# A Helical Binder on the Strand-and-Loop Face of CopC

The target is copper resistance protein C (CopC) from Pseudomonadota, a periplasmic copper-binding protein; the sequence used may be one domain of it.

Target sequence: MKKTAISRGVLALIATGTMVFSQLALAHAHLASSVPAANAAVTPAPQHITLSFTEDVEAAFSGVDVMNAQHKAVGEKARLDGKQHDRLRVDFAQPLTQGAYQVNWHVLSVDGHKTHGSYTFTVK

The binder is a small helical protein of 87 residues.

Starting design: QQHEEEEDYEDIAEMAGLPPEDVEELKEALRNRGSSRRYRRARRRIMRRMEQKAREEGQEAEPYRLEAILEALIRALRRYIRREQQQ

The two are predicted to dock like this:
């Protein structure tokens, strides 16, 4: 059994993993929070939603799609929420009706990493 | 639910709205190390495309942010070329 080689490989992976983890944390934008929160049931119907990411994103190359329970797109084009490049906002031109909404997001971090995901919220 | 993906030059190009032929020209310029003028020209064209898309989206990006994304595209293209040469 080659225990010495396995031990060196484990140590190298730990050191390499630390460096990779640090670079991934700087390079990838993950959804950190949203308003309404994922899986929240809210009242009254929100006039906008916000998505906060763990890293800066390039809003011009990013997007947020909101779908109602009939799979119809609602909401205006996502844009930066103020001057912070880690927050996107979607405004609704028409009041949201009662029901479930799916939020699909895709963002490009300034380091060129694409991430995407989805969550839901409900309007009571 | 979040999905983490490694850089892919095609993903960057798609999200930045880059014409495929402009990306191919940059890729060929990177493959041909003897033509720094071709590389600089291809690079400038990509930067202009990114600037135009940001203006069209109503969210003009600061030049240094677009430069960072361009550098990420170049890194992804170099990775692709290395894999291509190893096949």
């Amino acid at each position: 059994m080659k225990k010495t080689a396995i031990s060196r490989g484990v140590l190298a992976l730990i050191a390499t993993g630390t460096m990779v983890f640090s670079q991934l944390a700087l390079a990838h934008a993950h959804l950190a929070s949203s308003v309404p929160a994922a899986n929240a049931a809210v009242t009254p119907a929100p006039q906008h939603i916000t998505l906060s990411f763990t890293e800066d994103v390039e809003a011009a190359f990013s997007g947020v799609d909101v779908m109602n329970a009939q799979h119809k797109a609602v909401g205006e084009k996502a844009r930066l929420d103020g001057k912070q490049h880690d927050r996107l906002r979607v405004d609704f031109a028409q009041p949201l009706t009662q029901g479930a909404y799916q939020v699909n997001w895709h963002v490009l971090s300034v380091d060129g990493h694409k991430t995407h995901g989805s969550y839901t919220f409900t309007v009571k | 639910q979040q999905h983490e993906e490694e850089e892919d030059y095609e993903d960057i190009a798609e999200m930045a709205g880059l014409p495929p032929e402009d990306v191919e020209e940059l890729k060929e310029a990177l493959r041909n190390r003897g033509s720094s003028r071709r590389y600089r020209r291809a690079r400038r064209r990509i930067m202009r495309r990114m600037e135009q898309k940001a203006r069209e989206e109503g969210q003009e990006a600061e030049p240094y942010r677009l430069e960072a994304i361009l550098e990420a595209l170049i890194r992804a293209l170099r990775r692709y070329i290395r894999r291509e040469q190893q096949q």

Everything below, complexes and verdicts alike, was computed: the judgments of binding rest on predictions about the interface, not on measured affinities.

In its modelled complex, the starting design touched the target in two ways. Its N-terminal loop lay along target residues H28, H30, H116 and S118, partly through backbone hydrogen bonds. Its helices covered a second patch, where target F61 stood out as a shared hydrophobic contact: binder residues M50 and K53 on helix 3, L66 and I69 on helix 4, and A16 on helix 1 all packed against it. Around that center lay charged partners. Binder D11 paired with target K114, binder E57 with target K77, and binder R65 with target D56. This design was the first reference. Each variant was compared with the reference of its moment, which was replaced only when a variant was predicted to bind better.

## Q2->I with A61->N

The Q2->I and A61->N change was predicted to hurt binding badly. In the reference, binder Q2 hydrogen-bonded to target H30 and to the backbone of L31, and also packed against W105. Binder A61, in a loop, only grazed target E58. The variant gave no reliable placement on the target, so no new contacts could be read. Isoleucine cannot replace the side-chain hydrogen bonds of glutamine, which may have contributed, but the pair was not separated.

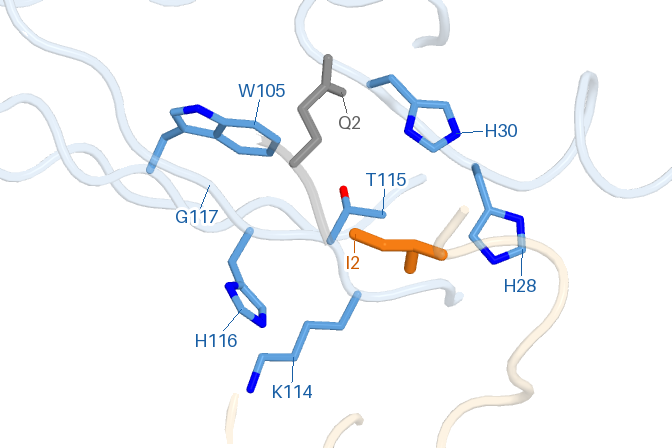
Q2->I drawn on the earlier design's pose, with the old side chain gray, the new one orange and target residues, including H30 and W105, blue. Only one of the repeated predictions is pictured each time, with dashes for its possible hydrogen bonds; some don't hold up in repeat predictions, and the text doesn't count them.

## M15->W

Carrying M15->W, the binder was predicted to bind far worse than the reference. Binder M15, on helix 1, had packed against target H106, V107, L108 and K114. With tryptophan there, the model no longer settled on a trustworthy complex. The likely problem is size: a bulky, rigid ring replaced a slim, flexible chain in a crowded contact.

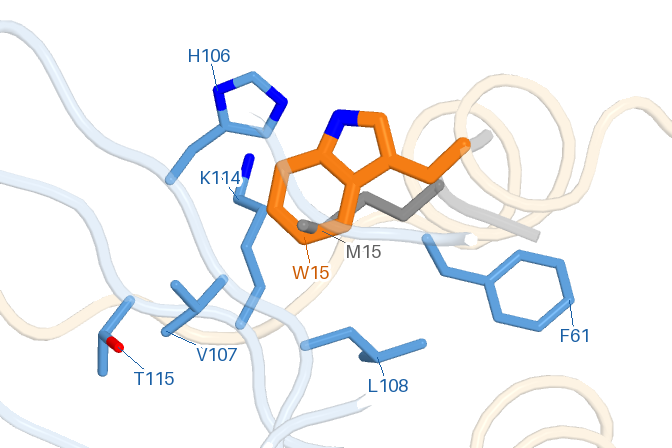
M15->W beside target residues F61, H106, V107, L108 and K114.

## I12->L with A68->L

In the I12->L, A68->L variant, the binder's hold on the target was predicted to be far weaker. Binder I12, on helix 1, had packed on target G112, while binder A68, on helix 4, made only slight contact with target V110. Both new residues were hydrophobic, so lost greasiness does not explain the result. Altered shape may matter, but the contacts do not show which substitution was responsible.

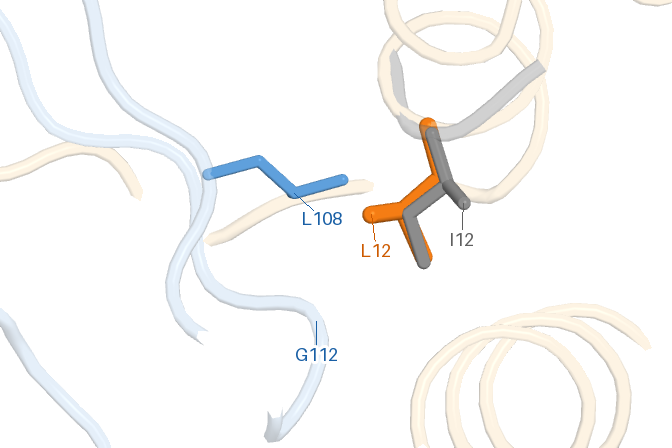
I12->L drawn on the earlier design's pose, near target residues L108 and G112.

## E4->M with A16->E

Assuming the binder acquired E4->M and A16->E, its complex with the target was predicted to be far less stable. Binder E4 had hydrogen-bonded to target H28 and packed on H28 and H30; methionine cannot make that side-chain hydrogen bond. Binder A16 had packed on target F61, where glutamate would place a charge against an aromatic ring. Either could plausibly do harm, and the uncertain pose of the variant does not apportion it.

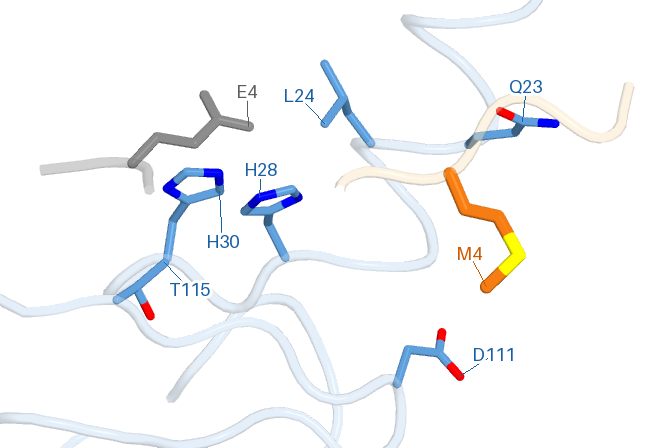
E4->M drawn on the earlier design's pose, with target residues H28, H30 and D111 among those shown.

## I12->L with A16->G

The I12->L and A16->G change was predicted to hurt binding badly. The reference had binder I12 against target G112 and binder A16 against target F61, both from helix 1. Glycine removes the small methyl group that touched F61 and generally makes a helix less stable, a possible reason for the loss of a dependable pose. I12->L had now appeared in two poor variants, but never alone.

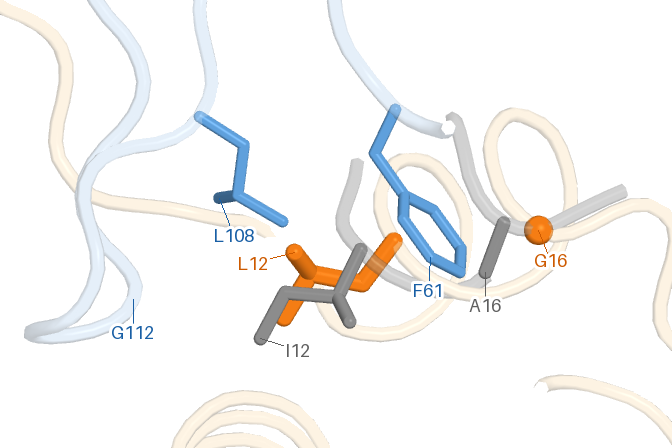
I12->L and A16->G on helix 1, with target residues F61, L108 and G112.

## H3->Q with R65->F

Carrying H3->Q and R65->F, the binder was predicted to bind far worse than the reference. Binder H3 had met target H116 through a backbone hydrogen bond and packing. Binder R65, on helix 4, did more: a salt bridge with target D56, a hydrogen bond to H85, and packing on H85 and V110. Phenylalanine can offer neither the charge nor the hydrogen bond, which probably counted against it. H3->Q may also have contributed to the failure to dock clearly.

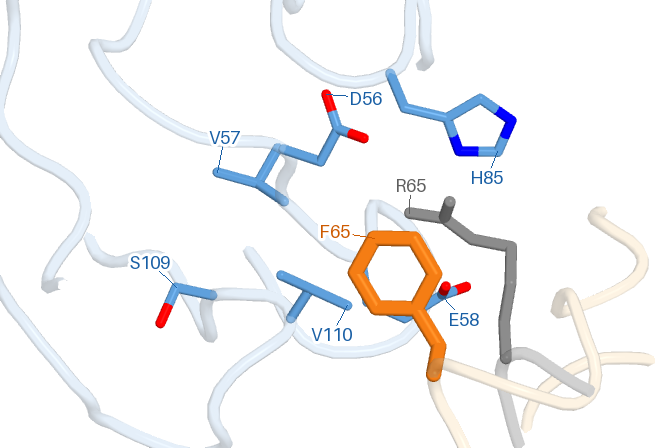
R65->F near target residues D56, H85 and V110.

## E5->S with L66->F

In the E5->S, L66->F variant, the binder's hold on the target was predicted to be weaker, though the complex could still be modelled. Binder E5 had hydrogen-bonded to target H116, with its backbone bonded to H28; S5 made only faint contact with H28 and K114. On helix 4, F66 kept the packing on target F61 and added E58, while nearby binder I69 lost its contact with V110. The shorter serine probably could not span the old gap, but the two effects remain entangled.

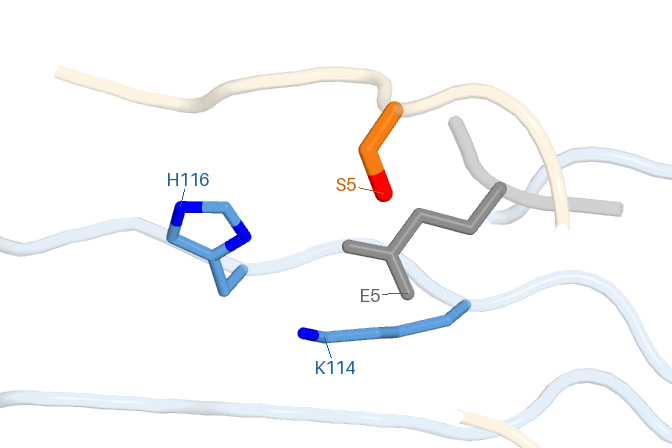
E5->S near target residues K114 and H116.

## M15->F with Q59->E

Assuming the binder acquired M15->F and Q59->E, its complex with the target was predicted to be far less stable. Binder M15 again gave up its place among target H106, V107, L108 and K114. Binder Q59, in a loop, had packed on target A59 and R79 and hydrogen-bonded to the backbone of A78 and L80. Glutamate's charge might have been expected to suit R79, so simple attraction does not account for the outcome. A second aromatic residue at position 15 had fared poorly, this time in company.

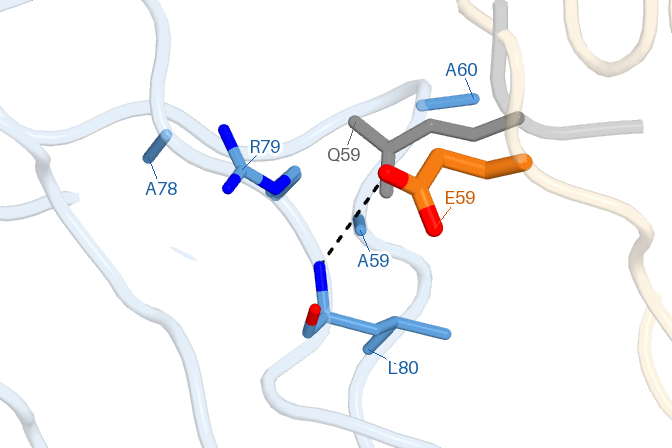
Q59->E near target residues A59, A60, A78, R79 and L80.

## E5->Q with M50->I

The E5->Q and M50->I change was predicted to hurt binding badly. Glutamine keeps much of glutamate's length but drops the negative charge that had faced target H116. On helix 3, binder M50 had packed on target F61, and isoleucine is shorter and stiffer there. Without a credible pose for the variant, neither difference can be singled out as the cause.

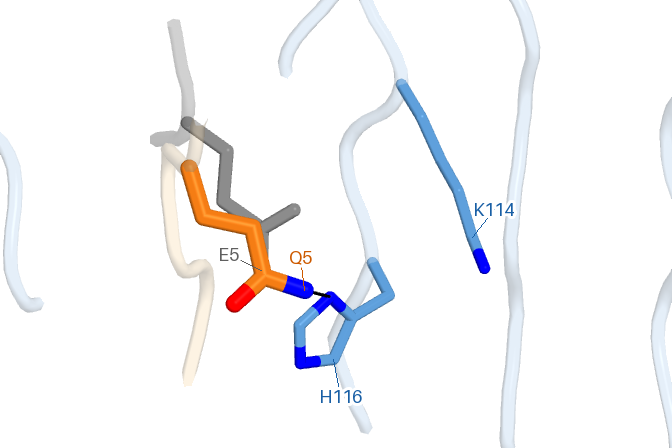
E5->Q near target residues K114 and H116.

## E7->D with Q59->R

Carrying E7->D and Q59->R, the binder was predicted to bind far worse than the reference. Binder E7 had packed on target H113, a contact the shorter aspartate might not reach. Binder Q59 had sat beside target R79, where a second arginine would bring like charges together. That repulsion is a reasonable suspect, though not an isolated one, for the absence of a well-defined complex.

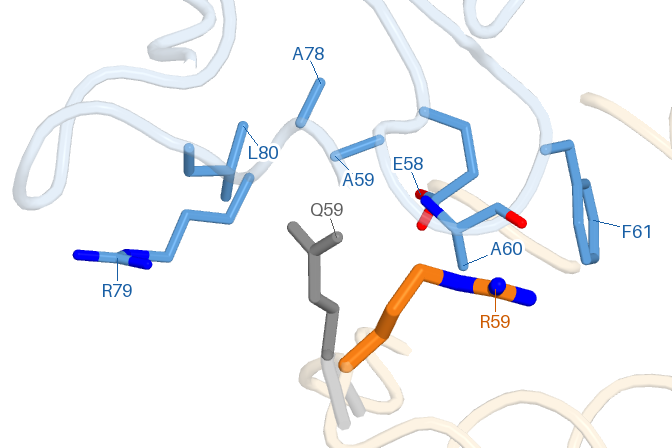
Q59->R drawn on the earlier design's pose, with target residues A59, F61, A78 and R79 among those shown.

## Q59->F with A68->R

In the Q59->F, A68->R variant, the binder's hold on the target was predicted to be far stronger, and this variant became the new reference. F59 gave up the hydrogen bonds to the backbone of target A78 and L80 but packed on A59, A60 and R79. R68 packed on target V110 and formed a salt bridge with D111, where alanine had offered little. Opposite charge probably favored R68, and a flat hydrophobic ring may have suited the alanines beside F59, but the credit is shared.

The gain came despite losses elsewhere. Binder E4 no longer packed on target H28, E7 left H113, and D11 lost its salt bridge with K114. Binder M15, meanwhile, gained contact with target F61.

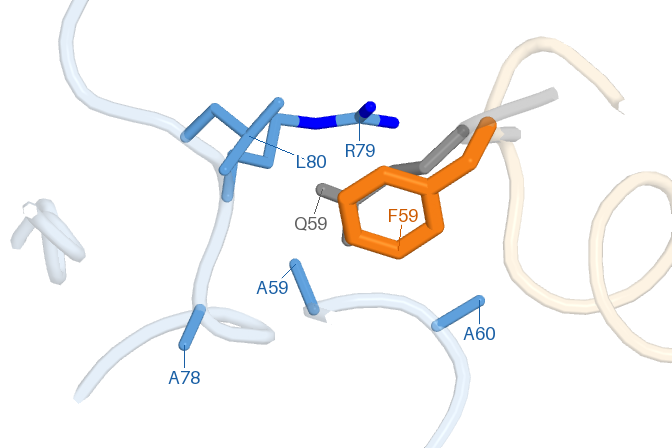
Q59->F near target residues A59, A60, A78, R79 and L80.

## E5->D

Assuming the new reference acquired E5->D, its complex with the target was predicted to be about as stable as before. Binder E5 no longer had a steady target contact in this reference. D5 made a backbone hydrogen bond to target H113, while E7 regained its packing there and D11 its salt bridge with K114. Those additions brought no clear predicted benefit. The reference was kept.

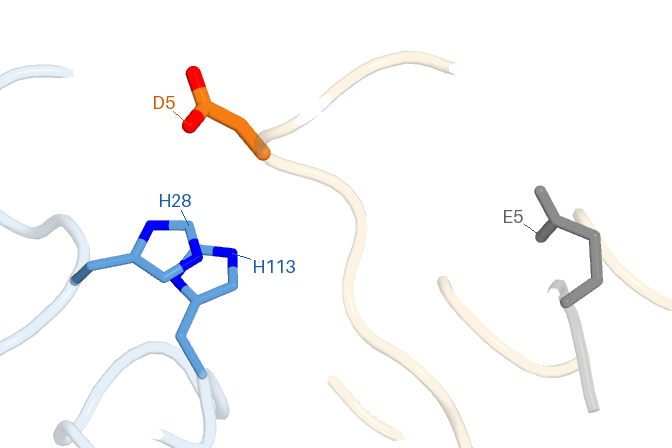
E5->D, with the old binder laid onto the new pose, near target residues H28 and H113.

## K53->Y

The K53->Y change was predicted to hurt binding badly. Binder K53, on helix 3, had packed on target F61 with its long, flexible chain. Tyrosine might seem a natural partner for an aromatic residue, yet the modelled complex lost its definition. A rigid ring may fit this spot less well than lysine's chain.

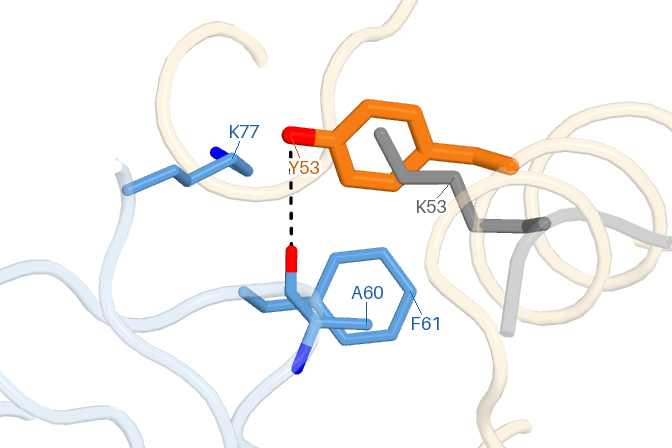
K53->Y near target residues A60, F61 and K77.

## D8->Q

Carrying D8->Q, the binder was predicted to bind better than the reference, which it replaced. Binder D8, on helix 1, had made no steady contact. Q8 packed on target G112, and its side chain hydrogen-bonded to the backbone of D111 and G112. Removing a negative charge close to target D111 probably helped as well.

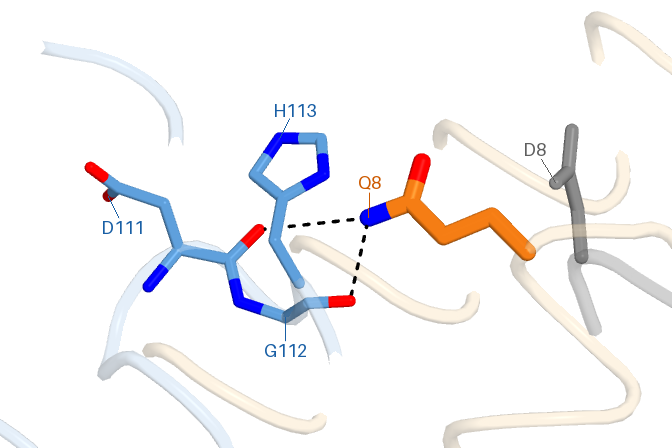
D8->Q near target residues D111, G112 and H113.

## K53->Y on the newer reference

In the K53->Y variant, now built with Q8 present, the binder's hold on the target was again predicted to be far weaker. The starting contact was the same, binder K53 against target F61, and once more tyrosine left no convincing pose. The added contacts of Q8 did not rescue it, which fits the view that the ring is poorly accommodated here.

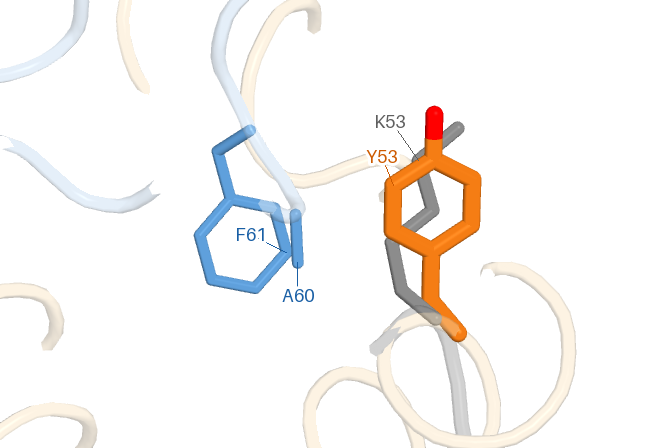
K53->Y near target residues A60 and F61.

## I12->Y with E14->D

Assuming the binder acquired I12->Y and E14->D, its complex with the target was predicted to be far less stable. Binder I12 packed on target G112, and binder E14 held a salt bridge with K114. Tyrosine is much larger than isoleucine, while aspartate keeps the charge of glutamate on a shorter arm. Either change could have unsettled helix 1; the variant does not say which did.

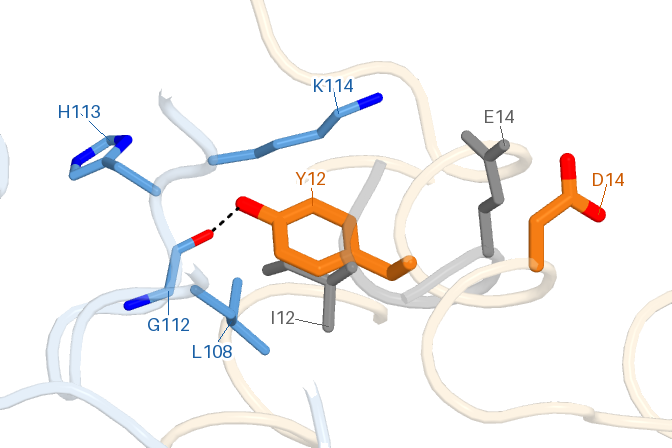
I12->Y and E14->D near target residues L108, G112, H113 and K114.

## E57->R

The E57->R change was predicted to be roughly neutral for binding, and the reference stood. Binder E57, on helix 3, had packed on target A60 and K77 and formed a salt bridge with K77. R57 gave that up, but its side chain hydrogen-bonded to the backbone of target A60 and S62. The new bonds may have offset the lost charge pairing.

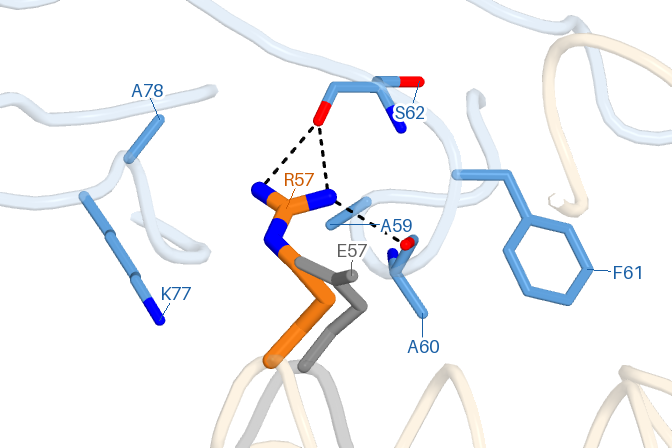
E57->R near target residues A60, F61, S62 and K77.

## L77->Q

Carrying L77->Q, the binder was predicted to bind far worse than the reference. Binder L77, on helix 4, had no steady contact with the target, so the interface does not explain the result. A leucine in such a place may help hold the binder's own helices together, a role poorly suited to polar glutamine.

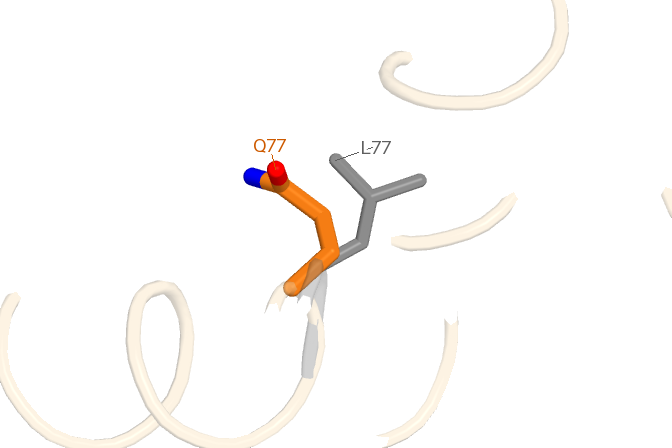
L77->Q drawn on the earlier design's pose, with no target residue close enough to be shown.

## The final design

The best design overall was the reference set by D8->Q, which also carried Q59->F and A68->R. It was predicted to bind far better than the starting design.

Final design: QQHEEEEQYEDIAEMAGLPPEDVEELKEALRNRGSSRRYRRARRRIMRRMEQKAREEGFEAEPYRLERILEALIRALRRYIRREQQQ

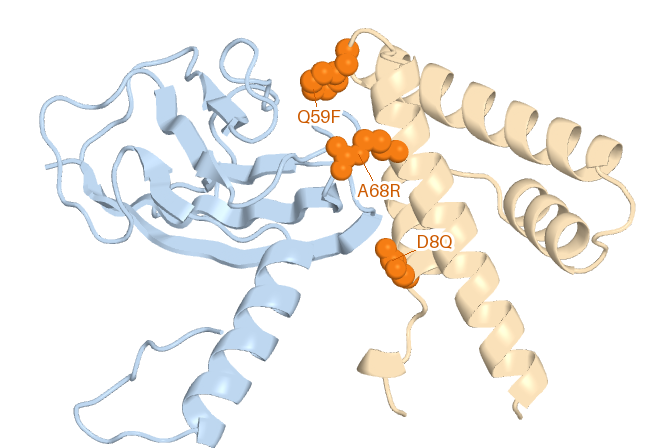
The whole final complex, target pale blue and binder pale orange, with the side chains that differ from the start as orange spheres.

## What this target wants from a binder

The predictions favor a binder that covers target F61 with several modest contacts. In the final model, M15, A16, M50, K53 and L66 share that work. Position 53 favors lysine over tyrosine, and position 15 favors flexible methionine over tryptophan; phenylalanine at 15 also fared poorly, but only alongside another substitution. At 12 and 16, keeping isoleucine and alanine is the cautious choice, since every alternative was tested in a pair.

Around that center, charge should be matched to the target. Arginine at 68 facing target D111, arginine at 65 facing D56, and glutamate at 14 facing K114 all fit this rule, although none was tested alone. Position 57 is more tolerant: glutamate and arginine were predicted to serve about equally well through different contacts. At position 59, phenylalanine appeared in the favored pair, while glutamate and arginine appeared in poor ones, so a hydrophobic ring is the better-supported choice, though not a proven one.

Beside target D111 and G112, the predictions favor a neutral side chain that can hydrogen-bond to exposed backbone, as glutamine does at position 8. The N-terminal loop seems less essential: the final model shows no steady target contacts from its first seven residues. Finally, residues that never touch the target still deserve care, as L77 suggests.